# Tuning an antibody against a DUF6457 protein

The surface this antibody covers is largely helical, with acidic side chains set among leucines, alanines and a few basic residues. It belongs to a DUF6457 domain-containing protein from Micrococcales. All structures and binding effects here come from computation, and none has been measured.

Target: MGGCPRAGPPPGRGCGTGARRHPGRQQEATMTNLERWVDALASDLDLDPEVVDIGALLDLARDAAHGIERPAAPLTTFVAGYVAGLAAHDGSGRTVQDVLDRTAELALAWTPEPELPGTAAQAETQD

Starting antibody Fv: VH: QVQLVQSGAEVKKPGSSVKVSCKASGGTSNSPGTSWVRQAPGQGLEWMGGIREFFDLANYAQKFQGRVTITADESTSTAYMELSSLRSEDTAVYYCARRGGRGDSRNALGVWGQGTMVTVSS VL: QSVLTQPPSVSGAPGQRVTISCTGGNSNIGAGNAVHWYQQLPGAAPKLLIYGNTNRASGVPDRFSGSQSGTSASLAITGLQADDEADYYCQSNDKRTSNKFFGGGTQLTVL

Predicted structure:
């Protein structure tokens, strides 16, 4: 079912065609399951996997889960990724990291009181 | 405000294992991540690995892959590092350090434990 | 040594300015990965000085500053004092994994 060109992940990773060694990469032993998942997902979706900062996204997910509630983690990371994608092509100069950092600020400033999310920028983190 | 307090010094024989603890106090239980760094006598700092406690997700330097295990117990705010198959070259001070959770500090190690001396000798 | 190269030692007289370089490559510092700096006084654990290339950690005086250009980063210390005598380490990370790596360290001597 998996591992072959017709139904499995992209060929060239041990599907009977001989192992390709990555000449500039240290070793396959240092790649985690999450790295391999993101590489496979990005390849299938025609995304450069280098745009996916796994660590930063995990940290944002933690901030959202803690600052709002656990289900906010996937919602927040999706919105941030979508905005980052738009920013890459809108001429704003905002980087992926800029979007992630701003999103984390909003998550940590969230109060469960009736304040709407869109007003957080005006508040300037009064602390 | 967070302080990291490590377990005491250890003397070990070659071939055995050591497990060093790192307890966080004076702060929240919501750790962004804990790294382990060692320093052999007269030598530089060497990153061994770390854990994102929230996800129970550890990552390791290639040099230590297969010999090091990093875990955490959230109920006690304690992280652990276990190094197996000890050799004399593993004699070092072992530090835990808490990394920053966001922004420019995300990959910096802002709070350090006092260090745990592990001596491996026959 | 490792991915990041530091001079083994530097020296300066009290009141002078010294700099400590941290040289990486296109796959780390040159790719925009931040550099962090640590001071280790004799017998002590390391202490964060600079994070994110340029930001001072809490309590660090402004005579310590960091910069980054191309594939290199630099720590500058002005108004050198005797108690600045320590080992200094730069550190960066792999972007995807957050795996960290230190430079070899620089021993600063104050003459």
């Amino acid at each position: 079912m998996g591992g072959c060109p017709r139904a499995g992940p992209p060929p060239g990773r041990g599907c009977g065609t001989g192992a390709r060694r990555h000449p500039g990469r240290q070793q396959e032993a240092t790649m985690t399951n999450l790295e391999r998942w993101v590489d496979a997902l990005a390849s299938d979706l025609d995304l450069d996997p280098e745009v996916v900062d796994i660590g930063a996204l995990l940290d944002l997910a933690r901030d959202a889960a803690h600052g709002i509630e656990r289900p906010a983690a996937p919602l927040t990371t999706f919105v941030a990724g979508y905005v980052a994608g738009l920013a890459a092509h809108d001429g704003s100069g905002r980087t992926v990291q800029d979007v992630l950092d701003r999103t984390a600020e909003l998550a940590l400033a969230w109060t469960p009181e009736p304040e709407l999310p869109g007003t957080a920028a005006q508040a300037e983190t009064q602390d | 405000q967070v302080q990291l307090v490590q377990s005491g010094a250890e003397v070990k024989k070659p071939g055995s294992s050591v497990k060093v603890s790192c307890k966080a106090s004076g702060g929240t239980s919501n750790s962004p991540g804990t790294s382990w760094v060692r320093q052999a006598p007269g030598q530089g700092l060497e990153w061994m690995g770390g854990i994102r406690e929230f996800f129970d997700l550890a990552n390791y330097a290639q040099k230590f892959q297969g010999r090091v295990t990093i875990t955490a117990d959230e109920s006690t705010s304690t992280a652990y590092m276990e190094l197996s198959s000890l050799r004399s070259e593993d004699t070092a001070v072992y530090y835990c350090a808490r990394r920053g959770g966001r922004g420019d500090s995300r990959n910096a190690l802002g709070v350090w434990g006092q260090g745990t001396m592990v001596t491996v000798s026959s | 040594q490792s991915v990041l190269t530091q001079p083994p030692s530097v020296s300066g007289a009290p009141g002078q300015r010294v700099t400590i370089s941290c040289t990486g490559g296109n796959s780390n510092i040159g790719a925009g990965n931040a550099v962090h700096w640590y001071q280790q006084l004799p017998g002590a654990a390391p202490k964060l000085l600079i994070y994110g290339n340029t930001n001072r950690a809490s309590g660090v005086p402004d005579r310590f500053s960091g910069s980054q250009s191309g594939t290199s980063a630099s720590l500058a210390i002005t108004g050198l004092q005797a108690d600045d005598e320590a080992d200094y380490y730069c550190q960066s990370n792999d972007k995807r994994t957050s795996n960290k790596f230190f430079g070899g360290g620089t021993q600063l001597t104050v003459l």

Binder residues are marked HC (heavy chain) or LC (light chain), and unmarked residues are the target's. Numbering runs sequentially along each chain. Each step is compared with the incumbent, the best design so far.

## Step 1: HC 29, 30 and 104

We begin with phenylalanine in place of HC Ser29, aspartate in place of HC Asn30 and asparagine in place of HC Asp104. Only HC Asn30 has steady contacts, hydrogen bonding to Arg62 and His66.

The set is predicted to be neutral, so the starting design stays. The binder shifts, but HC Asp30 keeps the His66 bond and a backbone bond to Arg62, probably filling much the same role.

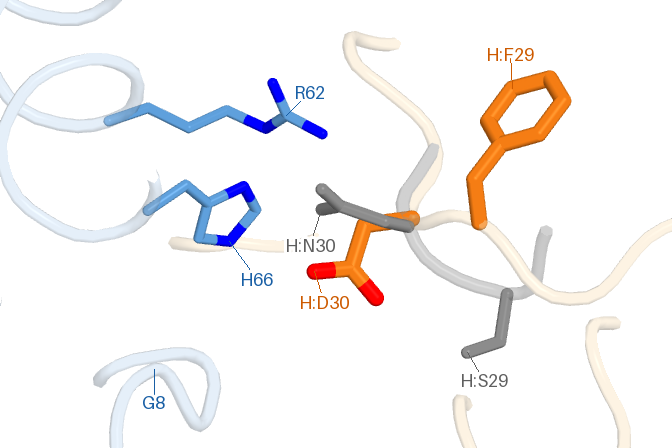
HC Asp30 and HC Phe29 with Arg62 and His66, showing old side chains in gray, new ones in orange and target residues in blue. Only one of the repeated predictions is pictured each time, with dashes for its possible hydrogen bonds; the text follows the consensus of the predictions, so the two can differ.

## Step 2: HC 32, 54 and 55, LC 96

Aspartate goes in place of HC Pro32, methionine in place of HC Phe54, tyrosine in place of HC Phe55 and alanine in place of LC Arg96. The proline touches Arg62, HC Phe54 lies against Arg62, Ala65 and Arg70, HC Phe55 meets Leu58, and LC Arg96 pairs with Asp39.

This variant is expected to be a weaker binder. HC Asp32 gains a salt bridge to Arg62 and HC Tyr55 bonds to the target's backbone, but HC Met54 reaches only Arg62 and the Asp39 bridge disappears. The losses may outweigh the gains.

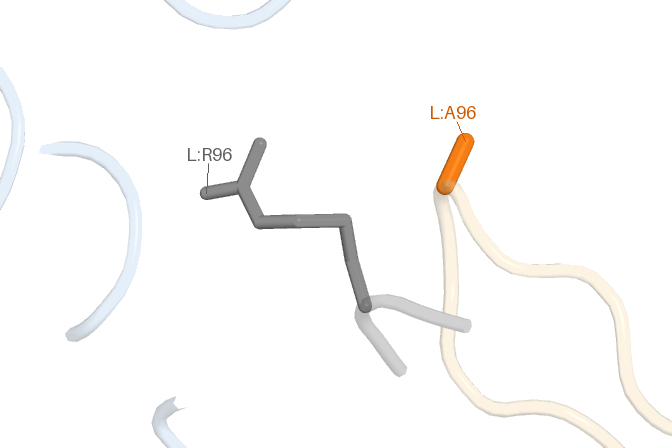
Alanine in place of LC Arg96, with no target residue close enough to draw.

## Step 3: HC 31, 55 and 102, LC 96

Next come isoleucine in place of HC Ser31, lysine in place of HC Phe55, and threonine in place of both HC Arg102 and LC Arg96. The serine's backbone bonds to Arg62, the phenylalanine touches Leu58, and the arginines pair with Asp63 and Asp39, respectively.

The combination is predicted to be strongly deleterious. No reliable complex emerges, though removing salt bridges while putting a charge beside Leu58 is a plausible cause.

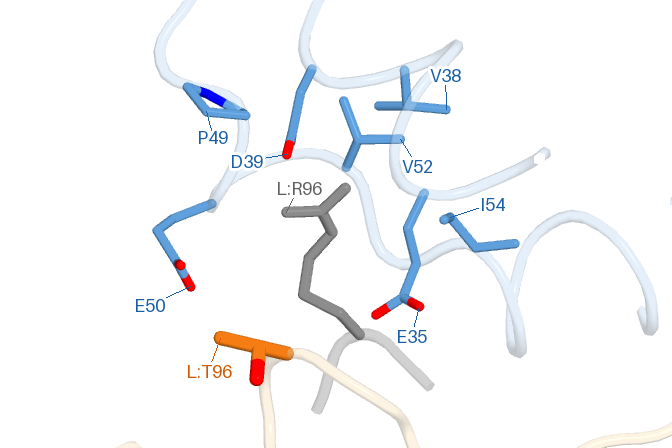
Threonine in place of LC Arg96, with Glu35, Asp39 and Glu50.

## Step 4: HC 31, 32 and 57, LC 96

This step puts glutamate in place of HC Ser31, tryptophan in place of HC Pro32, phenylalanine in place of HC Leu57 and histidine in place of LC Arg96. The first two originals contact Arg62, the leucine meets Leu34, and the arginine bridges to Asp39.

A much weaker binder is expected, and its position is uncertain. The larger rings may crowd the interface, while histidine, shorter and mostly uncharged, is a poor substitute for arginine.

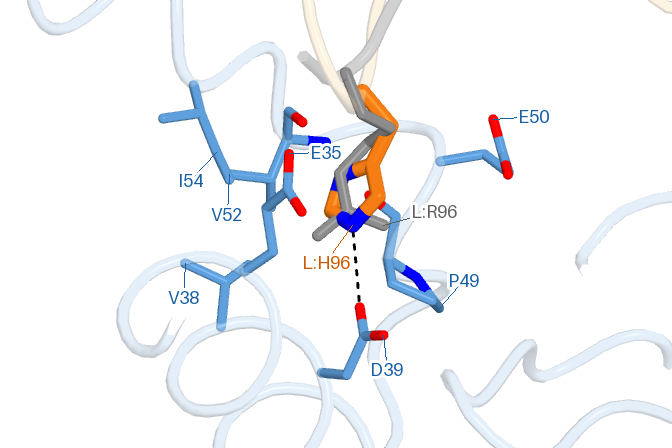
Histidine in place of LC Arg96, with Glu35, Asp39 and Glu50.

## Step 5: HC 30

The lone mutation is leucine in place of HC Asn30, which hydrogen bonds to Arg62 and His66.

It is predicted to be neutral and is not kept. Leucine rests against His66 without those bonds, and HC Phe55 picks up Ala61 and Arg62. Nonpolar contact may compensate, or the bonds may matter little.

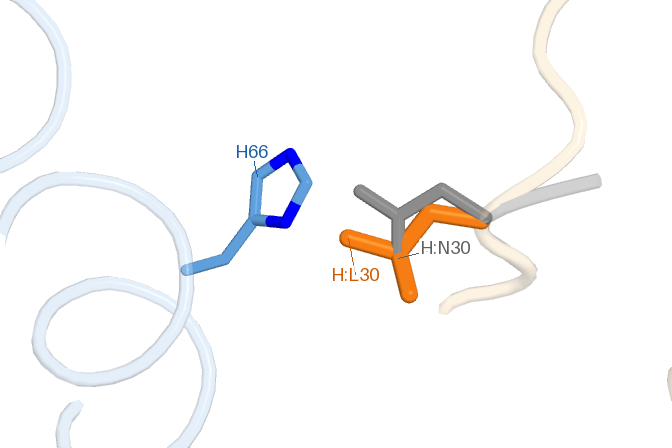
Leucine in place of HC Asn30, beside His66.

## Step 6: HC 99

Here lysine goes in place of HC Arg99, a salt-bridge partner of Asp59.

The swap is predicted to be neutral, leaving the incumbent unchanged. Lysine keeps the bridge, although HC Arg106 loses its link to Asp101. Either positive side chain appears to serve.

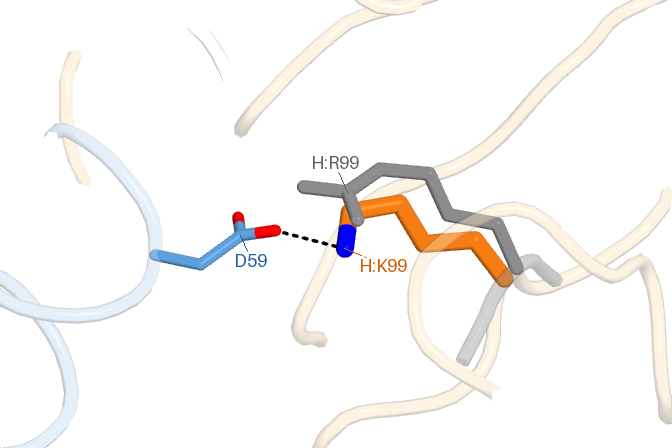
Lysine in place of HC Arg99, beside Asp59.

## Step 7: HC 32, 52, 101 and 102

We try glutamine in place of HC Pro32, lysine in place of both HC Arg52 and HC Gly101, and histidine in place of HC Arg102. The proline touches Arg62. HC Arg52 contacts Gly55 and Leu58 and pairs with Asp59, the glycine grazes Asp59 and Asp63, and HC Arg102 pairs with Asp63.

Together they are predicted to be highly deleterious. There is no dependable structure to inspect, but lysine may not reproduce arginine's flat shape and hydrogen bonding, and the loop may need its glycine.

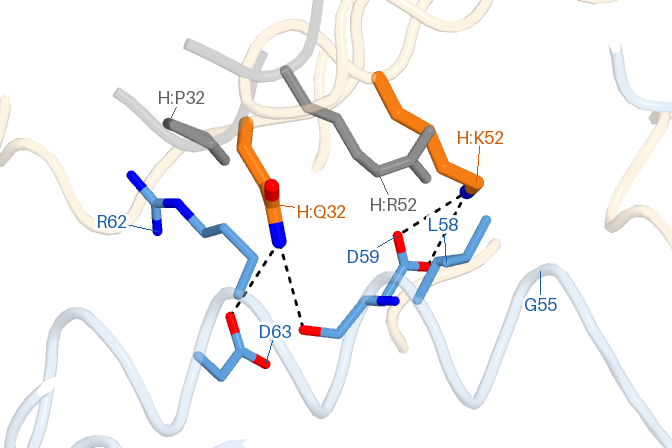
HC Lys52 and HC Gln32 with Gly55, Leu58, Asp59 and Arg62.

## Step 8: HC 31 and 54, LC 97

Arginine goes in place of HC Ser31, histidine in place of HC Phe54 and proline in place of LC Thr97. The originals contact Arg62, the stretch from Arg62 to Arg70, and Glu35, respectively.

This design is expected to be a far weaker binder, and its placement is unresolved. Repulsion from Arg62, a more polar ring or a distorted LC loop could each contribute.

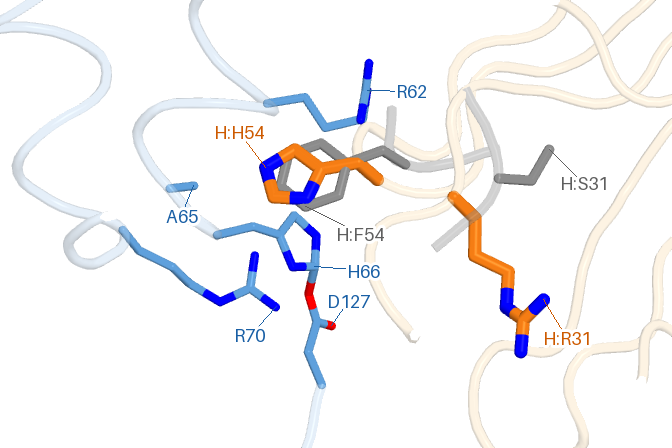
HC His54 and HC Arg31 with Arg62, Ala65, His66 and Arg70.

## Step 9: HC 106

Isoleucine goes in place of HC Arg106, which lies against Ala56 and bridges to Asp59 and Asp101.

The mutation is predicted to be neutral and is set aside. Isoleucine keeps touching Ala56 and Asp59, reaches Leu100 and Ala104, and bonds to Asp101 through its backbone. Nonpolar contact seems to offset the lost salt bridges, including that of HC Arg99.

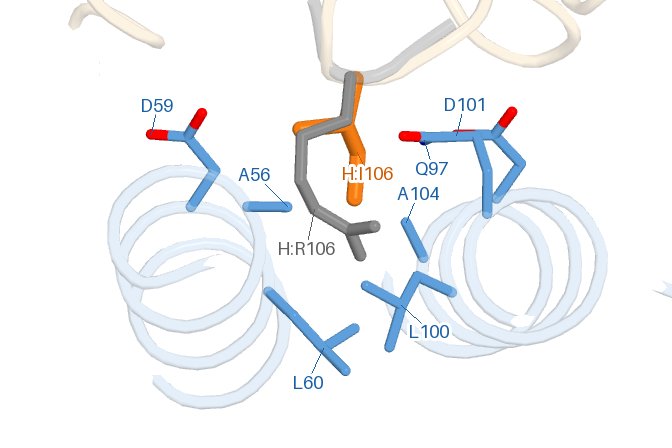
Isoleucine in place of HC Arg106, with Ala56, Asp59, Leu100, Asp101 and Ala104.

## Step 10: HC 55, 101 and 106, LC 97

The mutations are leucine in place of HC Phe55, alanine in place of HC Gly101, lysine in place of HC Arg106 and serine in place of LC Thr97. In order, the originals meet Leu58, graze Asp59 and Asp63, bridge to Asp59 and Asp101, and touch Glu35.

Though chemically conservative, the set is predicted to be severely deleterious. No trustworthy binding mode appears. Small losses may add up, or, as in step 7, the loop may need HC Gly101.

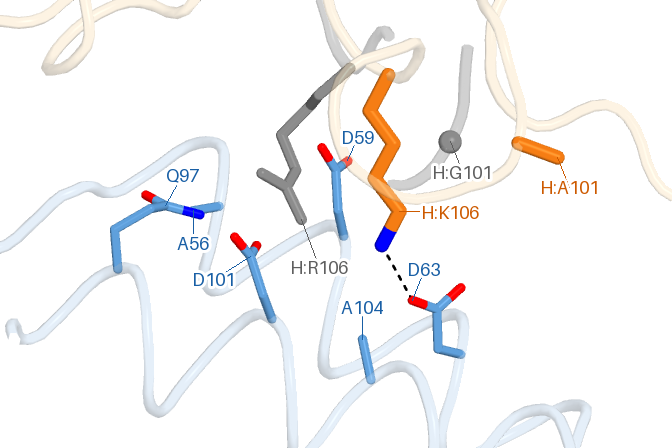
HC Lys106 and HC Ala101 with Asp59, Asp63 and Asp101.

## Step 11: HC 110

Now aspartate goes in place of HC Gly110, a CDR-H3 residue with no steady target contact.

The result is expected to be a stronger binder and becomes the incumbent. The aspartate also has no steady partner on the target, so contacts do not explain the gain. It may stabilize the base of the loop.

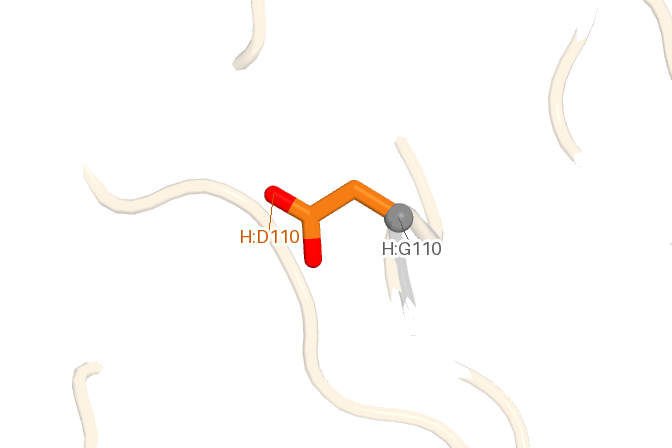
Aspartate in place of HC Gly110, with no target residue near enough to draw.

## Step 12: HC 57

Valine goes in place of HC Leu57, which in this incumbent touches Ala29, Thr30, Met31 and Leu34.

The change is predicted to be deleterious. Valine retains only Leu34, so its shorter reach probably costs contact with the target's loop in this arrangement.

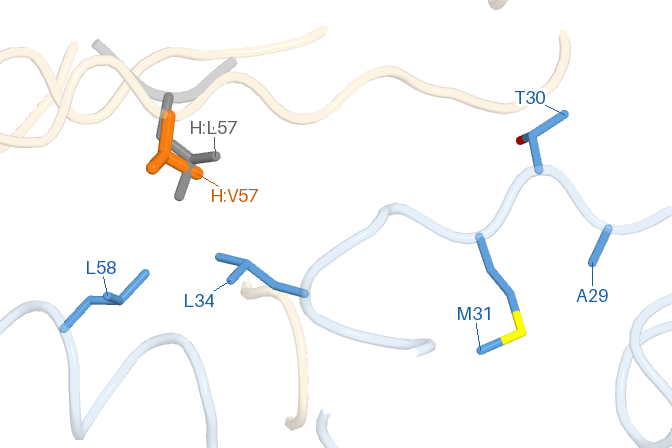
Valine in place of HC Leu57, with Ala29, Thr30, Met31 and Leu34.

## Step 13: HC 32, 52 and 58, LC 96

We put asparagine in place of HC Pro32, serine in place of HC Arg52, isoleucine in place of HC Ala58 and alanine in place of LC Arg96. The proline touches Arg62, HC Ala58 brushes Thr30 and Met31, and the arginines pair with Asp59 and Asp39, respectively.

The variant is expected to be a much weaker binder. It finds no convincing position, perhaps because serine and alanine cannot replace those salt bridges.

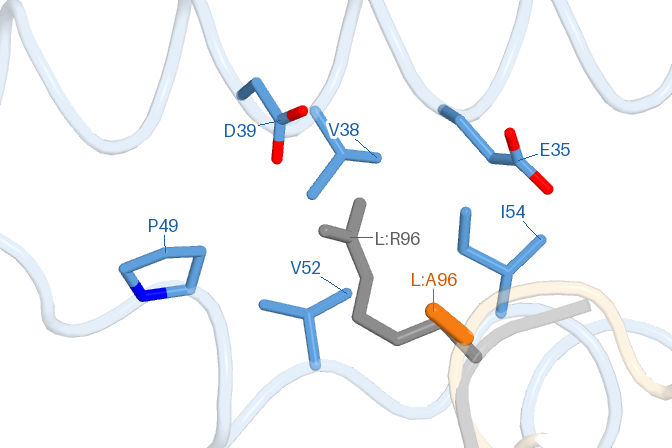
Alanine in place of LC Arg96, with Glu35, Asp39 and Ile54.

## Step 14: HC 30, LC 33, 95 and 99

Aspartate goes in place of HC Asn30, serine in place of LC Asn33, and arginine in place of both LC Lys95 and LC Asn99. HC Asn30 contacts Arg62 and His66, the lysine skims Glu50 and Asp53, and neither LC asparagine has a steady partner.

The group is predicted to be beneficial and is carried forward. LC Arg99 forms a salt bridge with Glu35, while the other new residues make little or no contact. That bridge is a plausible contributor, but no variant isolates it.

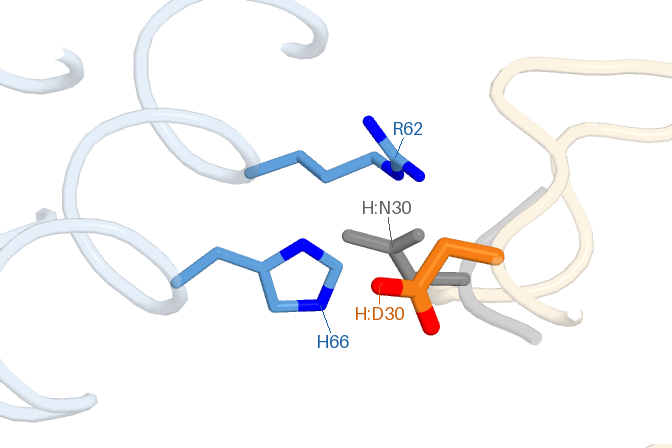
Aspartate in place of HC Asn30, with Arg62 and His66.

## Step 15: HC 57 and 58, LC 57

This step puts valine in place of HC Leu57, threonine in place of HC Ala58 and proline in place of LC Ala57. The leucine now touches only Leu34, HC Ala58 grazes Thr32, and LC Ala57 has no steady contact.

The trio is expected to be a stronger binder and takes over as incumbent. Valine keeps Leu34, threonine still grazes Thr32, and HC Phe55 gains Ala61. Unlike in step 12, valine has no loop contacts to lose, which may make it tolerable. The source of the gain is unclear.

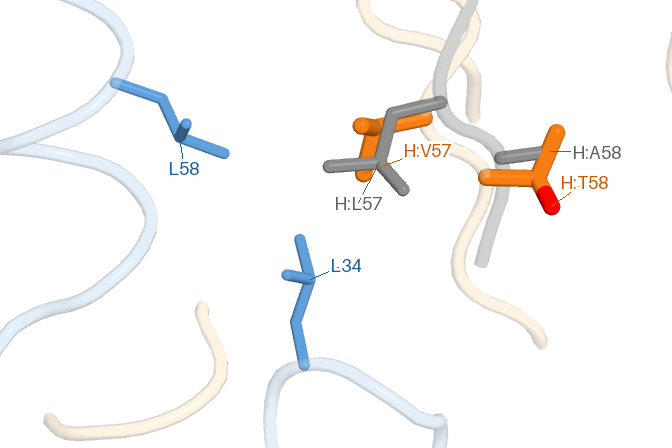
HC Val57 and HC Thr58 with Leu34 and Leu58.

## What the target wants

The best design combines steps 11, 14 and 15. It is expected to be a far stronger binder than the start, although its modelled interface is only moderately certain.

Final antibody Fv: VH: QVQLVQSGAEVKKPGSSVKVSCKASGGTSDSPGTSWVRQAPGQGLEWMGGIREFFDVTNYAQKFQGRVTITADESTSTAYMELSSLRSEDTAVYYCARRGGRGDSRNALDVWGQGTMVTVSS VL: QSVLTQPPSVSGAPGQRVTISCTGGNSNIGAGSAVHWYQQLPGAAPKLLIYGNTNRPSGVPDRFSGSQSGTSASLAITGLQADDEADYYCQSNDRRTSRKFFGGGTQLTVL

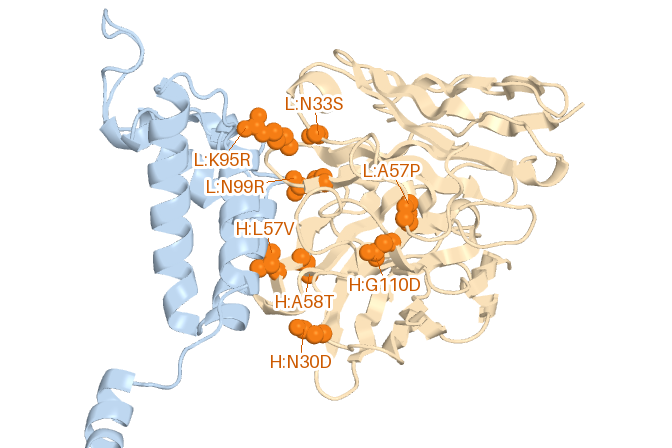
The final complex, with the target pale blue, the binder pale orange and side chains that differ from the start as orange spheres.

The predictions favor positive side chains facing the acidic residues: HC Arg52, HC Arg99 and HC Arg106 at Asp59, HC Arg102 at Asp63, LC Arg96 at Asp39 and Glu50, and LC Arg99 at Glu35. Lysine is tolerated at HC 99, and isoleucine at HC 106.

They also favor phenylalanines at HC 54 and 55, covering the helix from Leu58 to Arg70, and an aliphatic residue at HC 57 against Leu34, with leucine preferred when it reaches the nearby loop. HC 30 is permissive, though its aspartate ends up paired with Arg62 and His66. Aspartate at HC 110 is predicted to help without steady target contact.

The predictions argue against replacing several contact residues at once. Every variant altering HC Arg52, HC Arg102, LC Arg96, HC Gly101 or either phenylalanine is expected to be a weaker binder, although none of those mutations is tested alone.